Student: The target is a DUF222 domain-containing protein from Actinomycetes: MDSHLDHMPVLSRGRHRNPKRGACFMELASYLAGERWSDHPACTHPLLAALARLVNDNTGDDNRSKLIGLVPSIIGLNSDDLRVDAVIALRCATTALPVAAAERQLALAVSVLAAEEMLARLDGAPSGRLSEAGRQALEGAPKATEQARRFSRAAKITERGFRRYAAPNAVQLSVVGIVQACVADPDALLRELLESAIADCASLIRPGLPTTTAAPVRG

The starting minibinder is: MTEEEKKKIEKEAKRVEFIAKLLAGSFDNEEEIEEALKEYDDLEEVKKEIKELKKISKEVEEARE

In silico complex, binder last:
């Protein structure tokens, strides 16, 4: 199979068996990392890679090329630390909640609260702590937040359930929420989300290197 | 409020409760999810939504291996 790229490709939706058929965000990341051609490079955190694939596939054809500059930045961002999963989920949910349609707001508010509780637990901080991003997102959806808090007080969060279900589902529901939002440029918001999530992960995995991203979620 | 509207609201509340449990990280495995689904009569919409959410969970979990 010929996996060599002669020129930087235009990003395409979906998965491609080889570079002649096109490349998605994570396939290009695999190639640049020197890994086998796939959309699941070993060097990238699986949840972050899932976000990247979702953003790639849900970005319109006219705007997908704007993602290509981010591809090098995702390489090597991998860790088994559950904090990384929680930070990704929190970035996604706090980005989506302020723009999401009303019927999606309760689920996204629960996702914010679950990620915040997991981070507080991992930090040894009191239950109920909120990052600034979490506070702002929840304040923008007060009815959904009230309902989410009542449910969350009764729910028991586990590390295994969060890692396996809550975090991946928060990522998916957040991307869908942005895609279906009534905002001027959902593609730009998806791109900003991915850029911010990459920067959040870099801050956790490679502390001490400069980042160019928006405000951190590590409240 | 009609009986049809009342049943629709009750069905939606049950769907939201189940999705919220999933998003809160309350389930550790598929057996717990399936056992919890038994508490919700005739929730075909919940089963469809869970199928899609399980897809990304499975994809990510397999990539961790």
């Amino acid at each position: 199979m010929d996996s060599h790229l002669d020129h930087m490709p235009v990003l395409s939706r979906g998965r491609h068996r080889n570079p002649k058929r096109g490349a998605c965000f994570m396939e290009l990341a695999s190639y640049l990392a020197g890994e086998r051609w796939s959309d699941h490079p070993a060097c990238t955190h699986p949840l972050l890679a899932a976000l990247a694939r979702l953003v790639n596939d849900n970005t319109g054809d006219d705007n997908r090329s704007k993602l290509i500059g981010l591809v090098p930045s995702i390489i090597g961002l991998n860790s088994d630390d559950l904090r990384v999963d929680a930070v990704i989920a929190l970035r996604c949910a706090t980005t989506a909640l302020p723009v999401a349609a009303a019927e999606r707001q309760l689920a996204l508010a629960v996702s914010v609260l679950a990620a915040e509780e997991m981070l507080a637990r991992l930090d040894g901080a009191p239950s109920g702590r909120l990052s600034e991003a979490g506070r702002q997102a929840l304040e923008g959806a007060p009815k959904a937040t009230e309902q989410a808090r009542r449910f969350s007080r009764a729910a028991k969060i586990t590390e295994r359930g969060f890692r396996r279900y809550a975090a991946p589902n928060a990522v998916q529901l957040s991307v869908v929420g942005i895609v279906q939002a009534c905002v001027a440029d959902p593609d730009a918001l998806l791109r900003e989300l991915l850029e911010s999530a990459i920067a959040d992960c870099a801050s956790l995995i490679r502390p001490g290197l400069p980042t160019t991203t928006a405000a951190p979620v590590r409240g | 409020m009609t009986e049809e509207e009342k049943k629709k609201i009750e069905k939606e509340a049950k769907r939201v409760e189940f999705i919220a449990k999933l998003l809160a990280g309350s389930f550790d495995n598929e057996e717990e999810i399936e056992e919890a689904l038994k508490e919700y009569d005739d929730l075909e919409e919940v089963k469809k939504e869970i199928k899609e959410l399980k897809k990304i969970s499975k994809e990510v979990e397999e990539a961790r291996e």

Both the structures and the verdicts on whether a swap strengthens, weakens or maintains binding are computed, not measured.

What does the first trial, A20G/D28R in the binder, do?

Tutor: A20 rests on the target's F151, while D28, in a loop, lies against the target's T158 and R160 and hydrogen-bonds to T158 and the G161 backbone. The pair is predicted to be harmless, with no gain, so the starting design remains the baseline. G20 only grazes the target, and R28 keeps the packing without the hydrogen bonds, which suggests those bonds are dispensable.

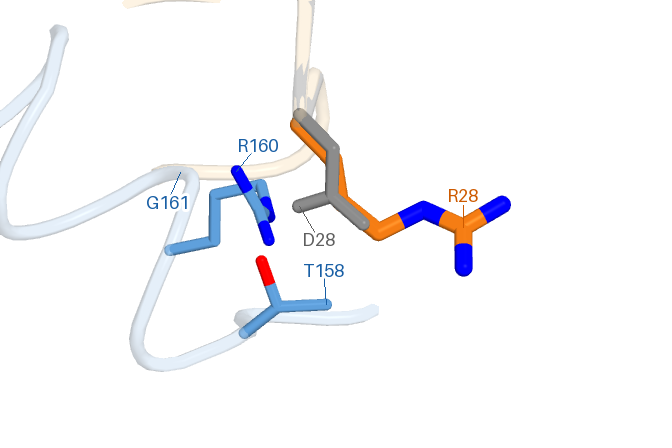
D28R beside target T158, R160 and G161, with the old side chain gray, the new one orange and target residues blue. Each close-up shows one of several predicted models, with close polar atoms joined by dashes; the discussion ignores those that don't recur across predictions.

Student: What about E17D/S26G?

Tutor: E17, in the first helix, leans on the target's F151, and loop residue S26 brushes its A155 and K156. This scores level with the baseline and is not kept. The shorter D17 still reaches F151, and S26 apparently has little contact to lose.

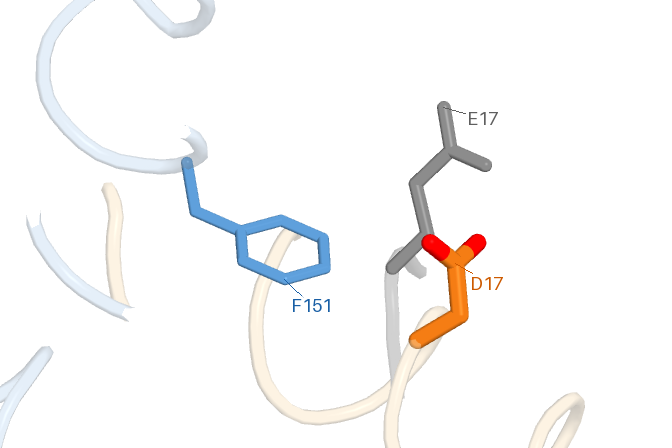
E17D next to target F151.

Student: How does A24M fare?

Tutor: A24, also in the first helix, sits just within reach of the target's V110, A114, A155, I157 and A166. The swap is predicted to boost binding, and it enters the baseline. M24 settles against the target's V110, A114, S152, A155 and I157. Its long, flexible side chain probably fills a mostly nonpolar hollow that alanine leaves open.

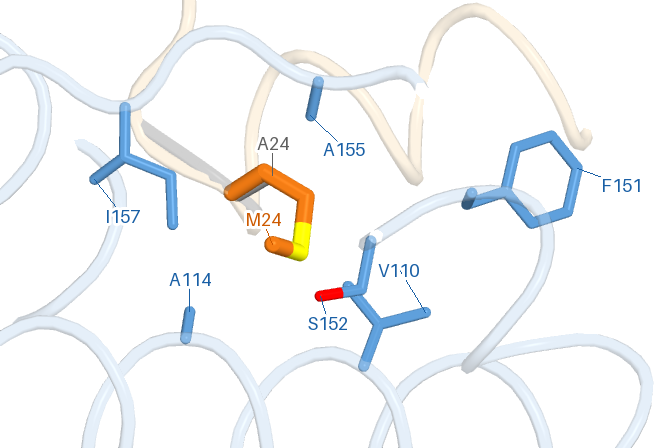
A24M among target V110, A114, F151, S152, A155 and I157.

Student: What happens with S26H/E61F?

Tutor: In this baseline, S26 hydrogen-bonds to the backbone of the target's K156, and E61, in the third helix, skims its R164. The predicted effect is neutral, so neither swap stays. H26 keeps the bond and rests on K156, and F61 lies against R164. Binder residues S57 and R64 lose hydrogen bonds, however, which may offset the added packing.

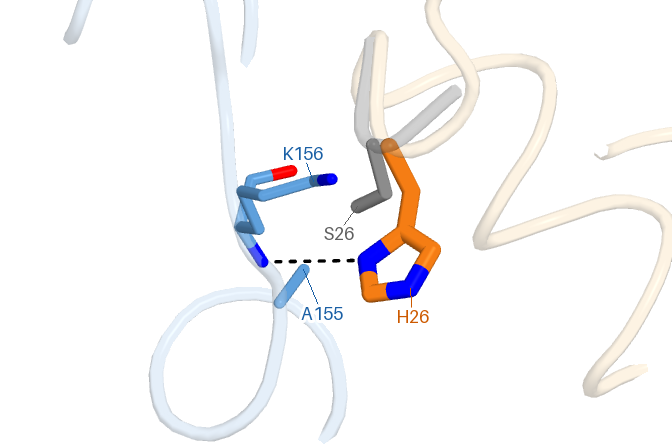
S26H near target A155 and K156.

Student: And E61I/R64A?

Tutor: E61 has only that light contact, whereas R64 lies against the target's P46 and R163, bonds to the R163 backbone and forms a salt bridge with its D85. The pair scores below the baseline. I61 gains packing with the target's R164 and Y165, but A64 holds no steady contact. Losing the arginine is the likely cause, though this trial cannot separate the swaps.

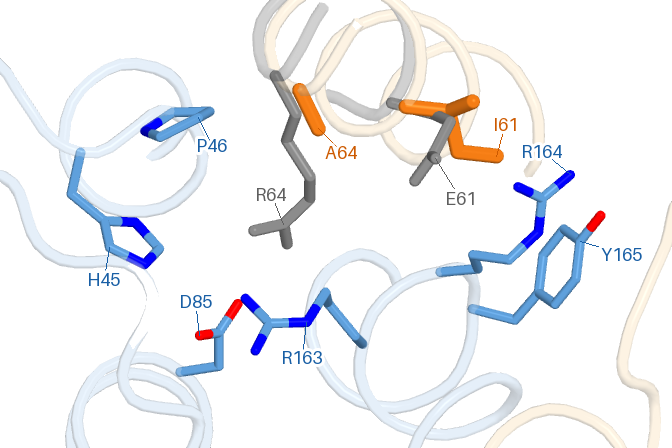
E61I/R64A with target H45, P46, D85, R163, R164 and Y165.

Student: What does E17A do?

Tutor: It removes the glutamate resting on the target's F151. This is predicted to be harmless, and the baseline stands. A17 hardly reaches the ring, so that particular contact seems to contribute little.

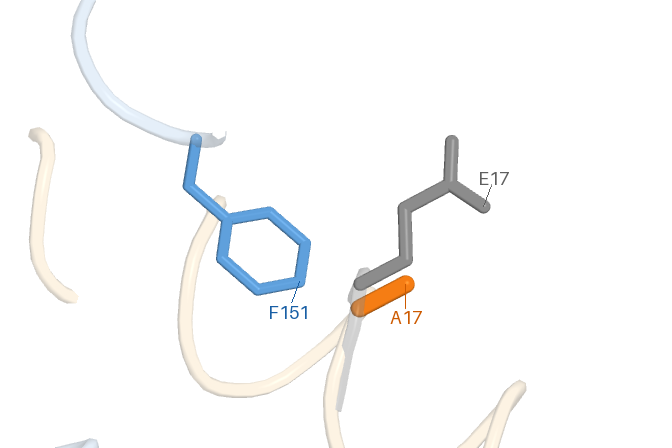
E17A beside target F151.

Student: How about R64Q?

Tutor: This replaces the arginine engaging the target's P46, D85 and R163. It is predicted to diminish binding. Q64 still meets P46 but loses the salt bridge and backbone bond, and a new bridge from binder E61 to target R164 does not compensate. Arginine's reach and charge appear valuable here, despite the target's positive R163 nearby.

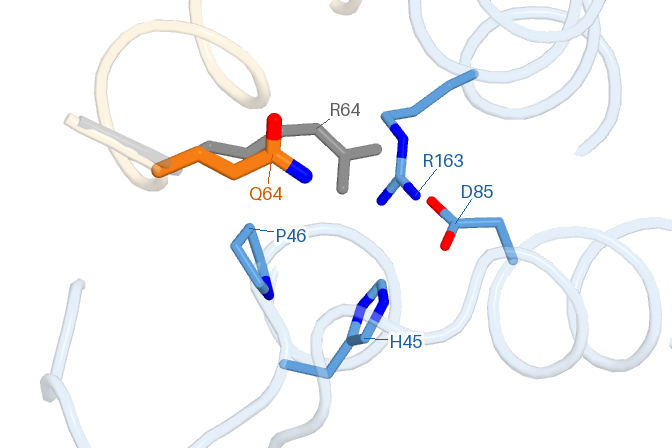
R64Q with target H45, P46, D85 and R163.

Student: What comes of D28N?

Tutor: D28 hydrogen-bonds to the target's T158 and G161 and, through its own backbone, to R160. The swap scores about the same and is not adopted. N28 retains only the T158 bond, again suggesting that neither the negative charge nor the full network is needed.

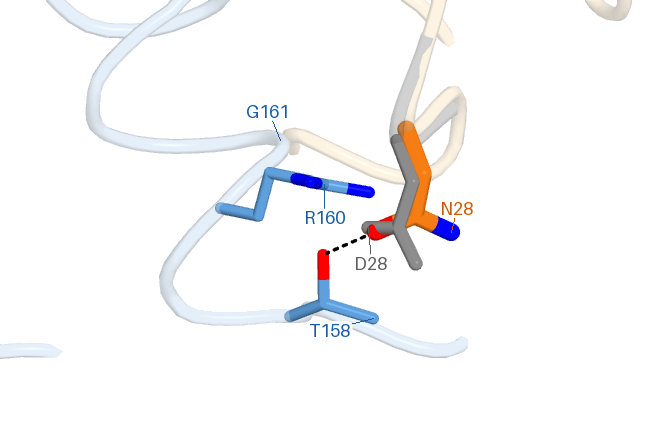
D28N near target T158, R160 and G161.

Student: And E52T/V60I?

Tutor: Both sit in the third helix, where E52 grazes the target's Q172 and V60 nestles among its P46, L47 and P168. The predicted effect is neutral, leaving the baseline unchanged. T52 remains marginal, while I60 trades P46 for the target's A50, plausibly an even exchange of nonpolar contact.

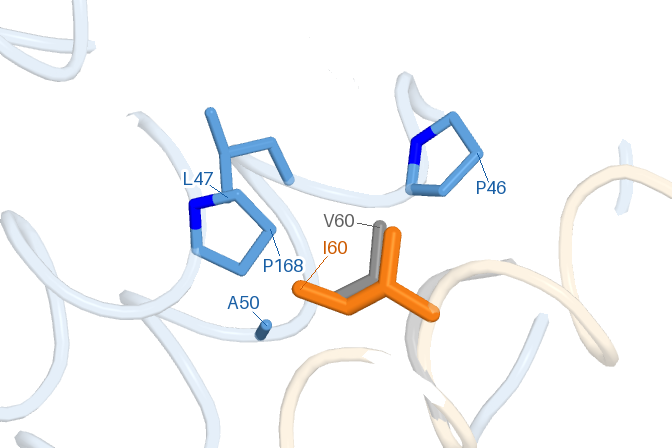
V60I among target P46, L47, A50 and P168.

Student: What about V60L/R64E?

Tutor: V60 occupies that nonpolar patch, and R64 bridges to the target's D85. This design is inferior by the score. L60 keeps valine's partners, but E64 merely brushes the target's R163. Given R64Q, I suspect position 64, where a negative side chain cannot replace the bridge to an aspartate.

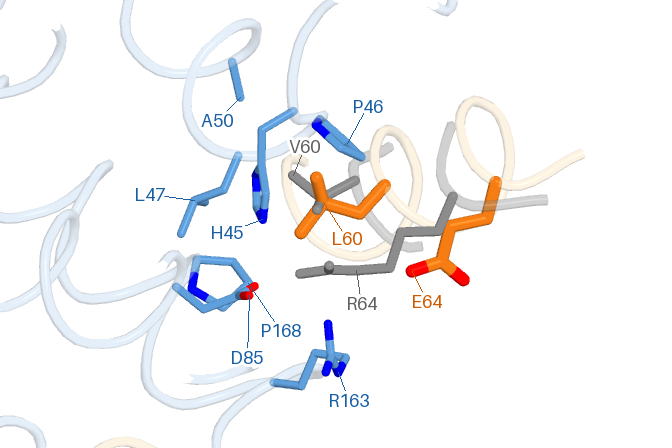
V60L/R64E with target H45, P46, L47, A50, D85, R163 and P168.

Student: How does L22Q/R64N turn out?

Tutor: L22, in the first helix, presses on the target's Y165, and R64 holds its P46, D85 and R163. The pair scores far below the baseline. Both new residues make only glancing contact. Removing a nonpolar partner from the tyrosine ring may compound the loss of arginine, but neither swap is tested alone.

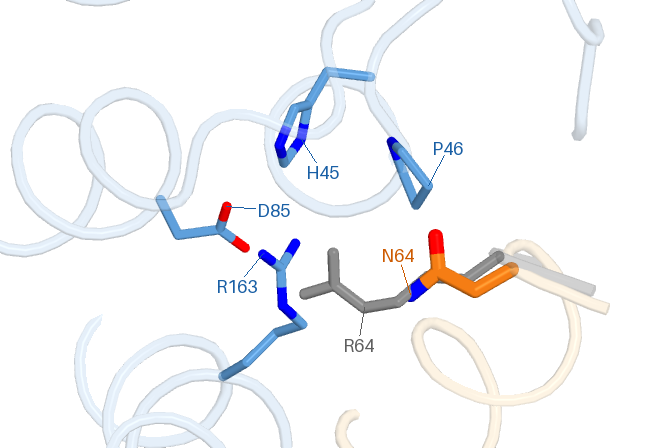
R64N beside target H45, P46, D85 and R163.

Student: What is the effect of M24K?

Tutor: M24 sits among the target's V110, A114, S152, A155 and I157. The predicted effect is negative. K24 lies along the target's A155, K156 and I157, giving up V110, A114 and S152. Lysine has the length, but its charged tip probably resists burial in this hollow.

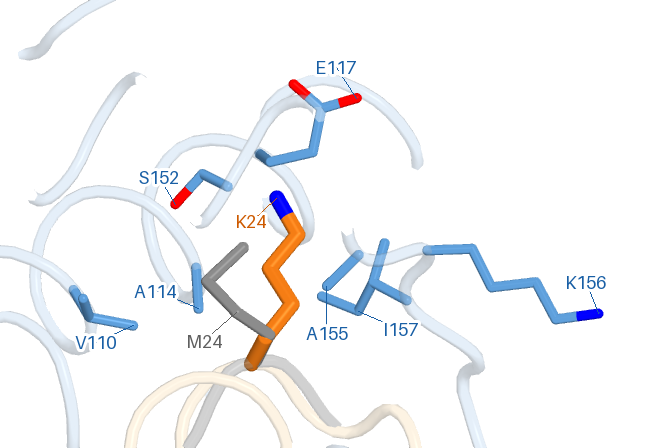
M24K with target V110, A114, E117, S152, A155, K156 and I157.

Student: And I33E/E61S?

Tutor: I33, in the second helix, rests on the target's Y165, while E61 skims its R164. Together the swaps are predicted to be very harmful. S61 meets R164, but E33 scarcely reaches Y165, binder L22 slips off that ring, and binder G25 and S26 lose their bonds to the target backbone. Since position 61 tolerates phenylalanine, the likelier cause is a charge disrupting the nonpolar cluster around Y165.

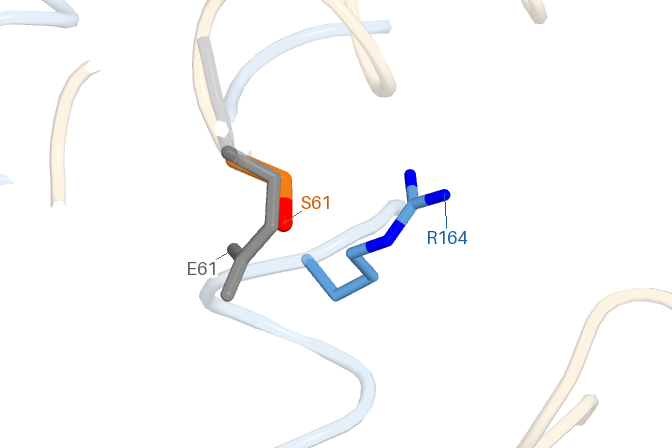
E61S next to target R164.

Student: What does L23Y/F27K do?

Tutor: L23, in the first helix, fits against the target's A107, N169 and L173, and loop residue F27 lightly touches its G161 and Y165. The pair is predicted to diminish binding greatly. Y23 gains contacts, including hydrogen bonds to the target's S111 and A166, while K27 stays peripheral. Yet binder V16, L22 and M24 each lose some packing. The bulky tyrosine may displace the helix, or the loop may need F27; the trial cannot distinguish these.

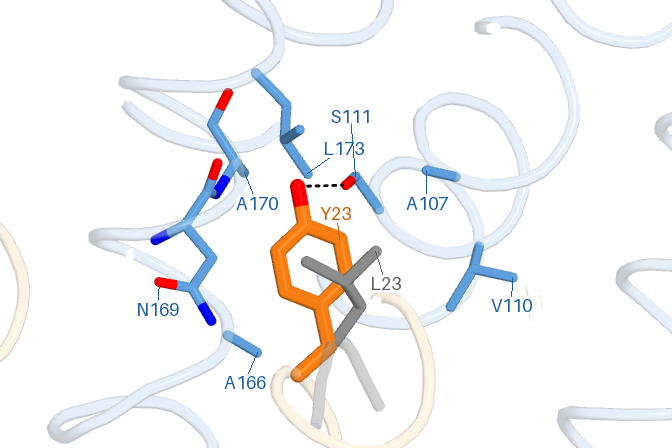
L23Y among target A107, V110, S111, A166, N169, A170 and L173.

Student: How about I56L/S57P?

Tutor: In the third helix, I56 contacts the target's P168 and Q172, while S57 rests on its Y165 and hydrogen-bonds to N169 and the R164 backbone. The pair scores above the baseline and is carried forward. L56 keeps the same partners, and P57 gives up serine's bonds to lie against Y165 and P168. Binder L53 also gains a backbone bond to N169. Proline often disturbs helices, but its ring may suit this nonpolar spot, although the credit cannot be divided between the swaps.

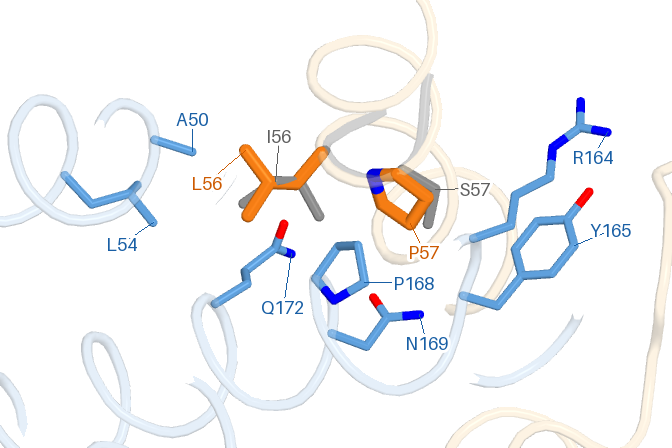
I56L/S57P with target A50, L54, R164, Y165, P168, N169 and Q172.

Student: What happens with A20T/E52F?

Tutor: A20 leans on the target's F151, and E52 only grazes its Q172. The combination is predicted to be helpful, and both join the baseline. T20 reaches the target's V110 and S152 as well as F151. F52 covers the target's Q172 and V176 and bonds to Q172 through its backbone, while binder L56 picks up target A50 and L54. Broader packing probably explains the gain, with neither swap isolated.

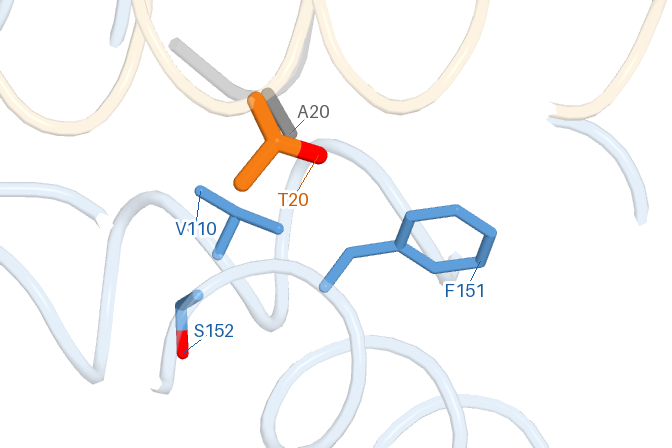
A20T beside target V110, F151 and S152.

Student: What about F27Y?

Tutor: F27 just brushes the target's G161 and Y165. The swap ties with the baseline and is not kept. Y27 makes the same faint contacts, so its hydroxyl seems to add nothing.

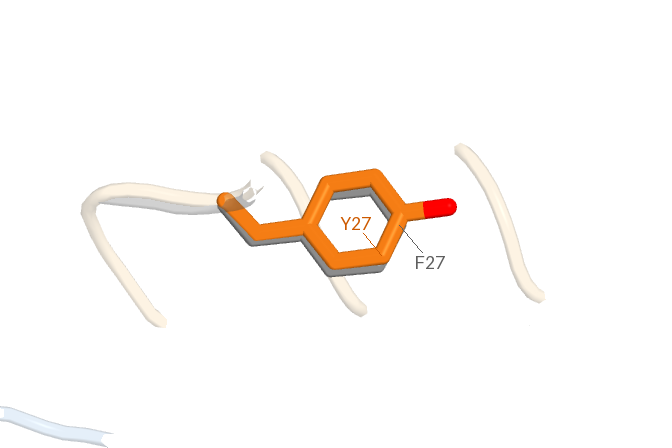
F27Y, with no target residue close enough to draw.

Student: And F27L?

Tutor: The starting point is again F27, at the edge of the target's G161 and Y165. Leucine is inferior by the score. It makes the same light contacts, and although binder E17 leaves target F151, E17A suggests that matters little. The contacts do not explain this result; perhaps an aromatic ring supports the binder's own loop.

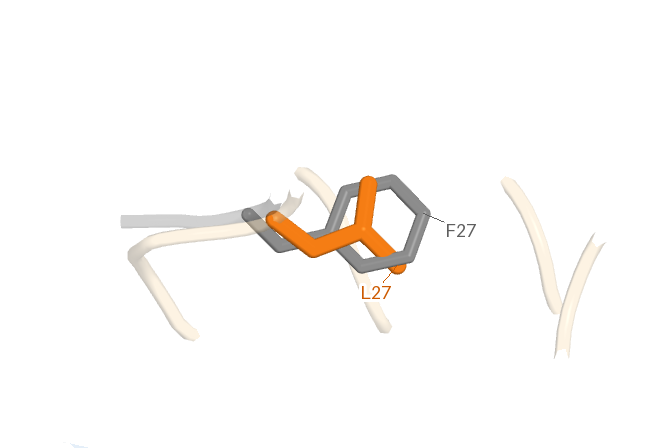
F27L, with no target residue near enough to show.

Student: Which design comes out best overall?

Tutor: The one carrying A20T/A24M/E52F/I56L/S57P, which scores far above the start and has a confidently predicted interface. Its sequence is: MTEEEKKKIEKEAKRVEFITKLLMGSFDNEEEIEEALKEYDDLEEVKKEIKFLKKLPKEVEEARE

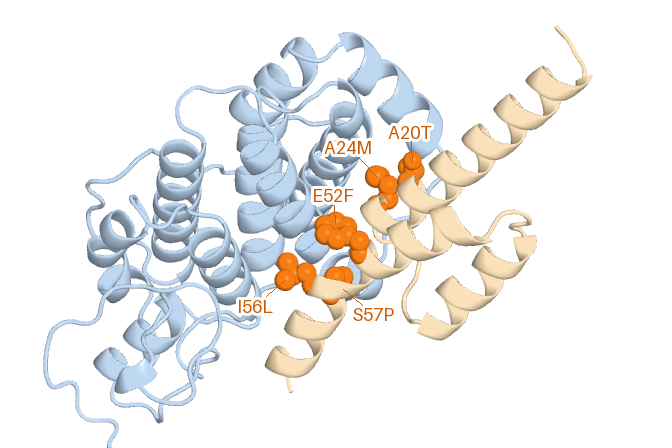
The whole final complex, with the target pale blue, the binder pale orange and side chains that differ from the start as orange spheres.

Student: So what does this target want from a binder?

Tutor: The predictions favor well-fitted nonpolar packing, along with a well-placed positive charge. The clearest evidence, from single swaps, supports methionine at binder position 24, reaching the target's V110 and A114, and arginine at 64, pairing with its D85. They also favor an aromatic ring at 27.

Paired swaps support the binder's L56 with P57 around target P168, and T20 with F52, which extend packing toward target V110 and V176 respectively. They also suggest keeping nonpolar L22 and I33 against target Y165, leucine at 23 against target L173, and valine or isoleucine at 60. Binder positions 17, 26, 28 and 61 look more forgiving.

The predictions argue against replacing R64, putting lysine at 24 or leucine at 27 and, less certainly, placing polar side chains at 22 or 33 or a bulky one at 23. They favor filling the target's nonpolar surfaces over collecting extra hydrogen bonds.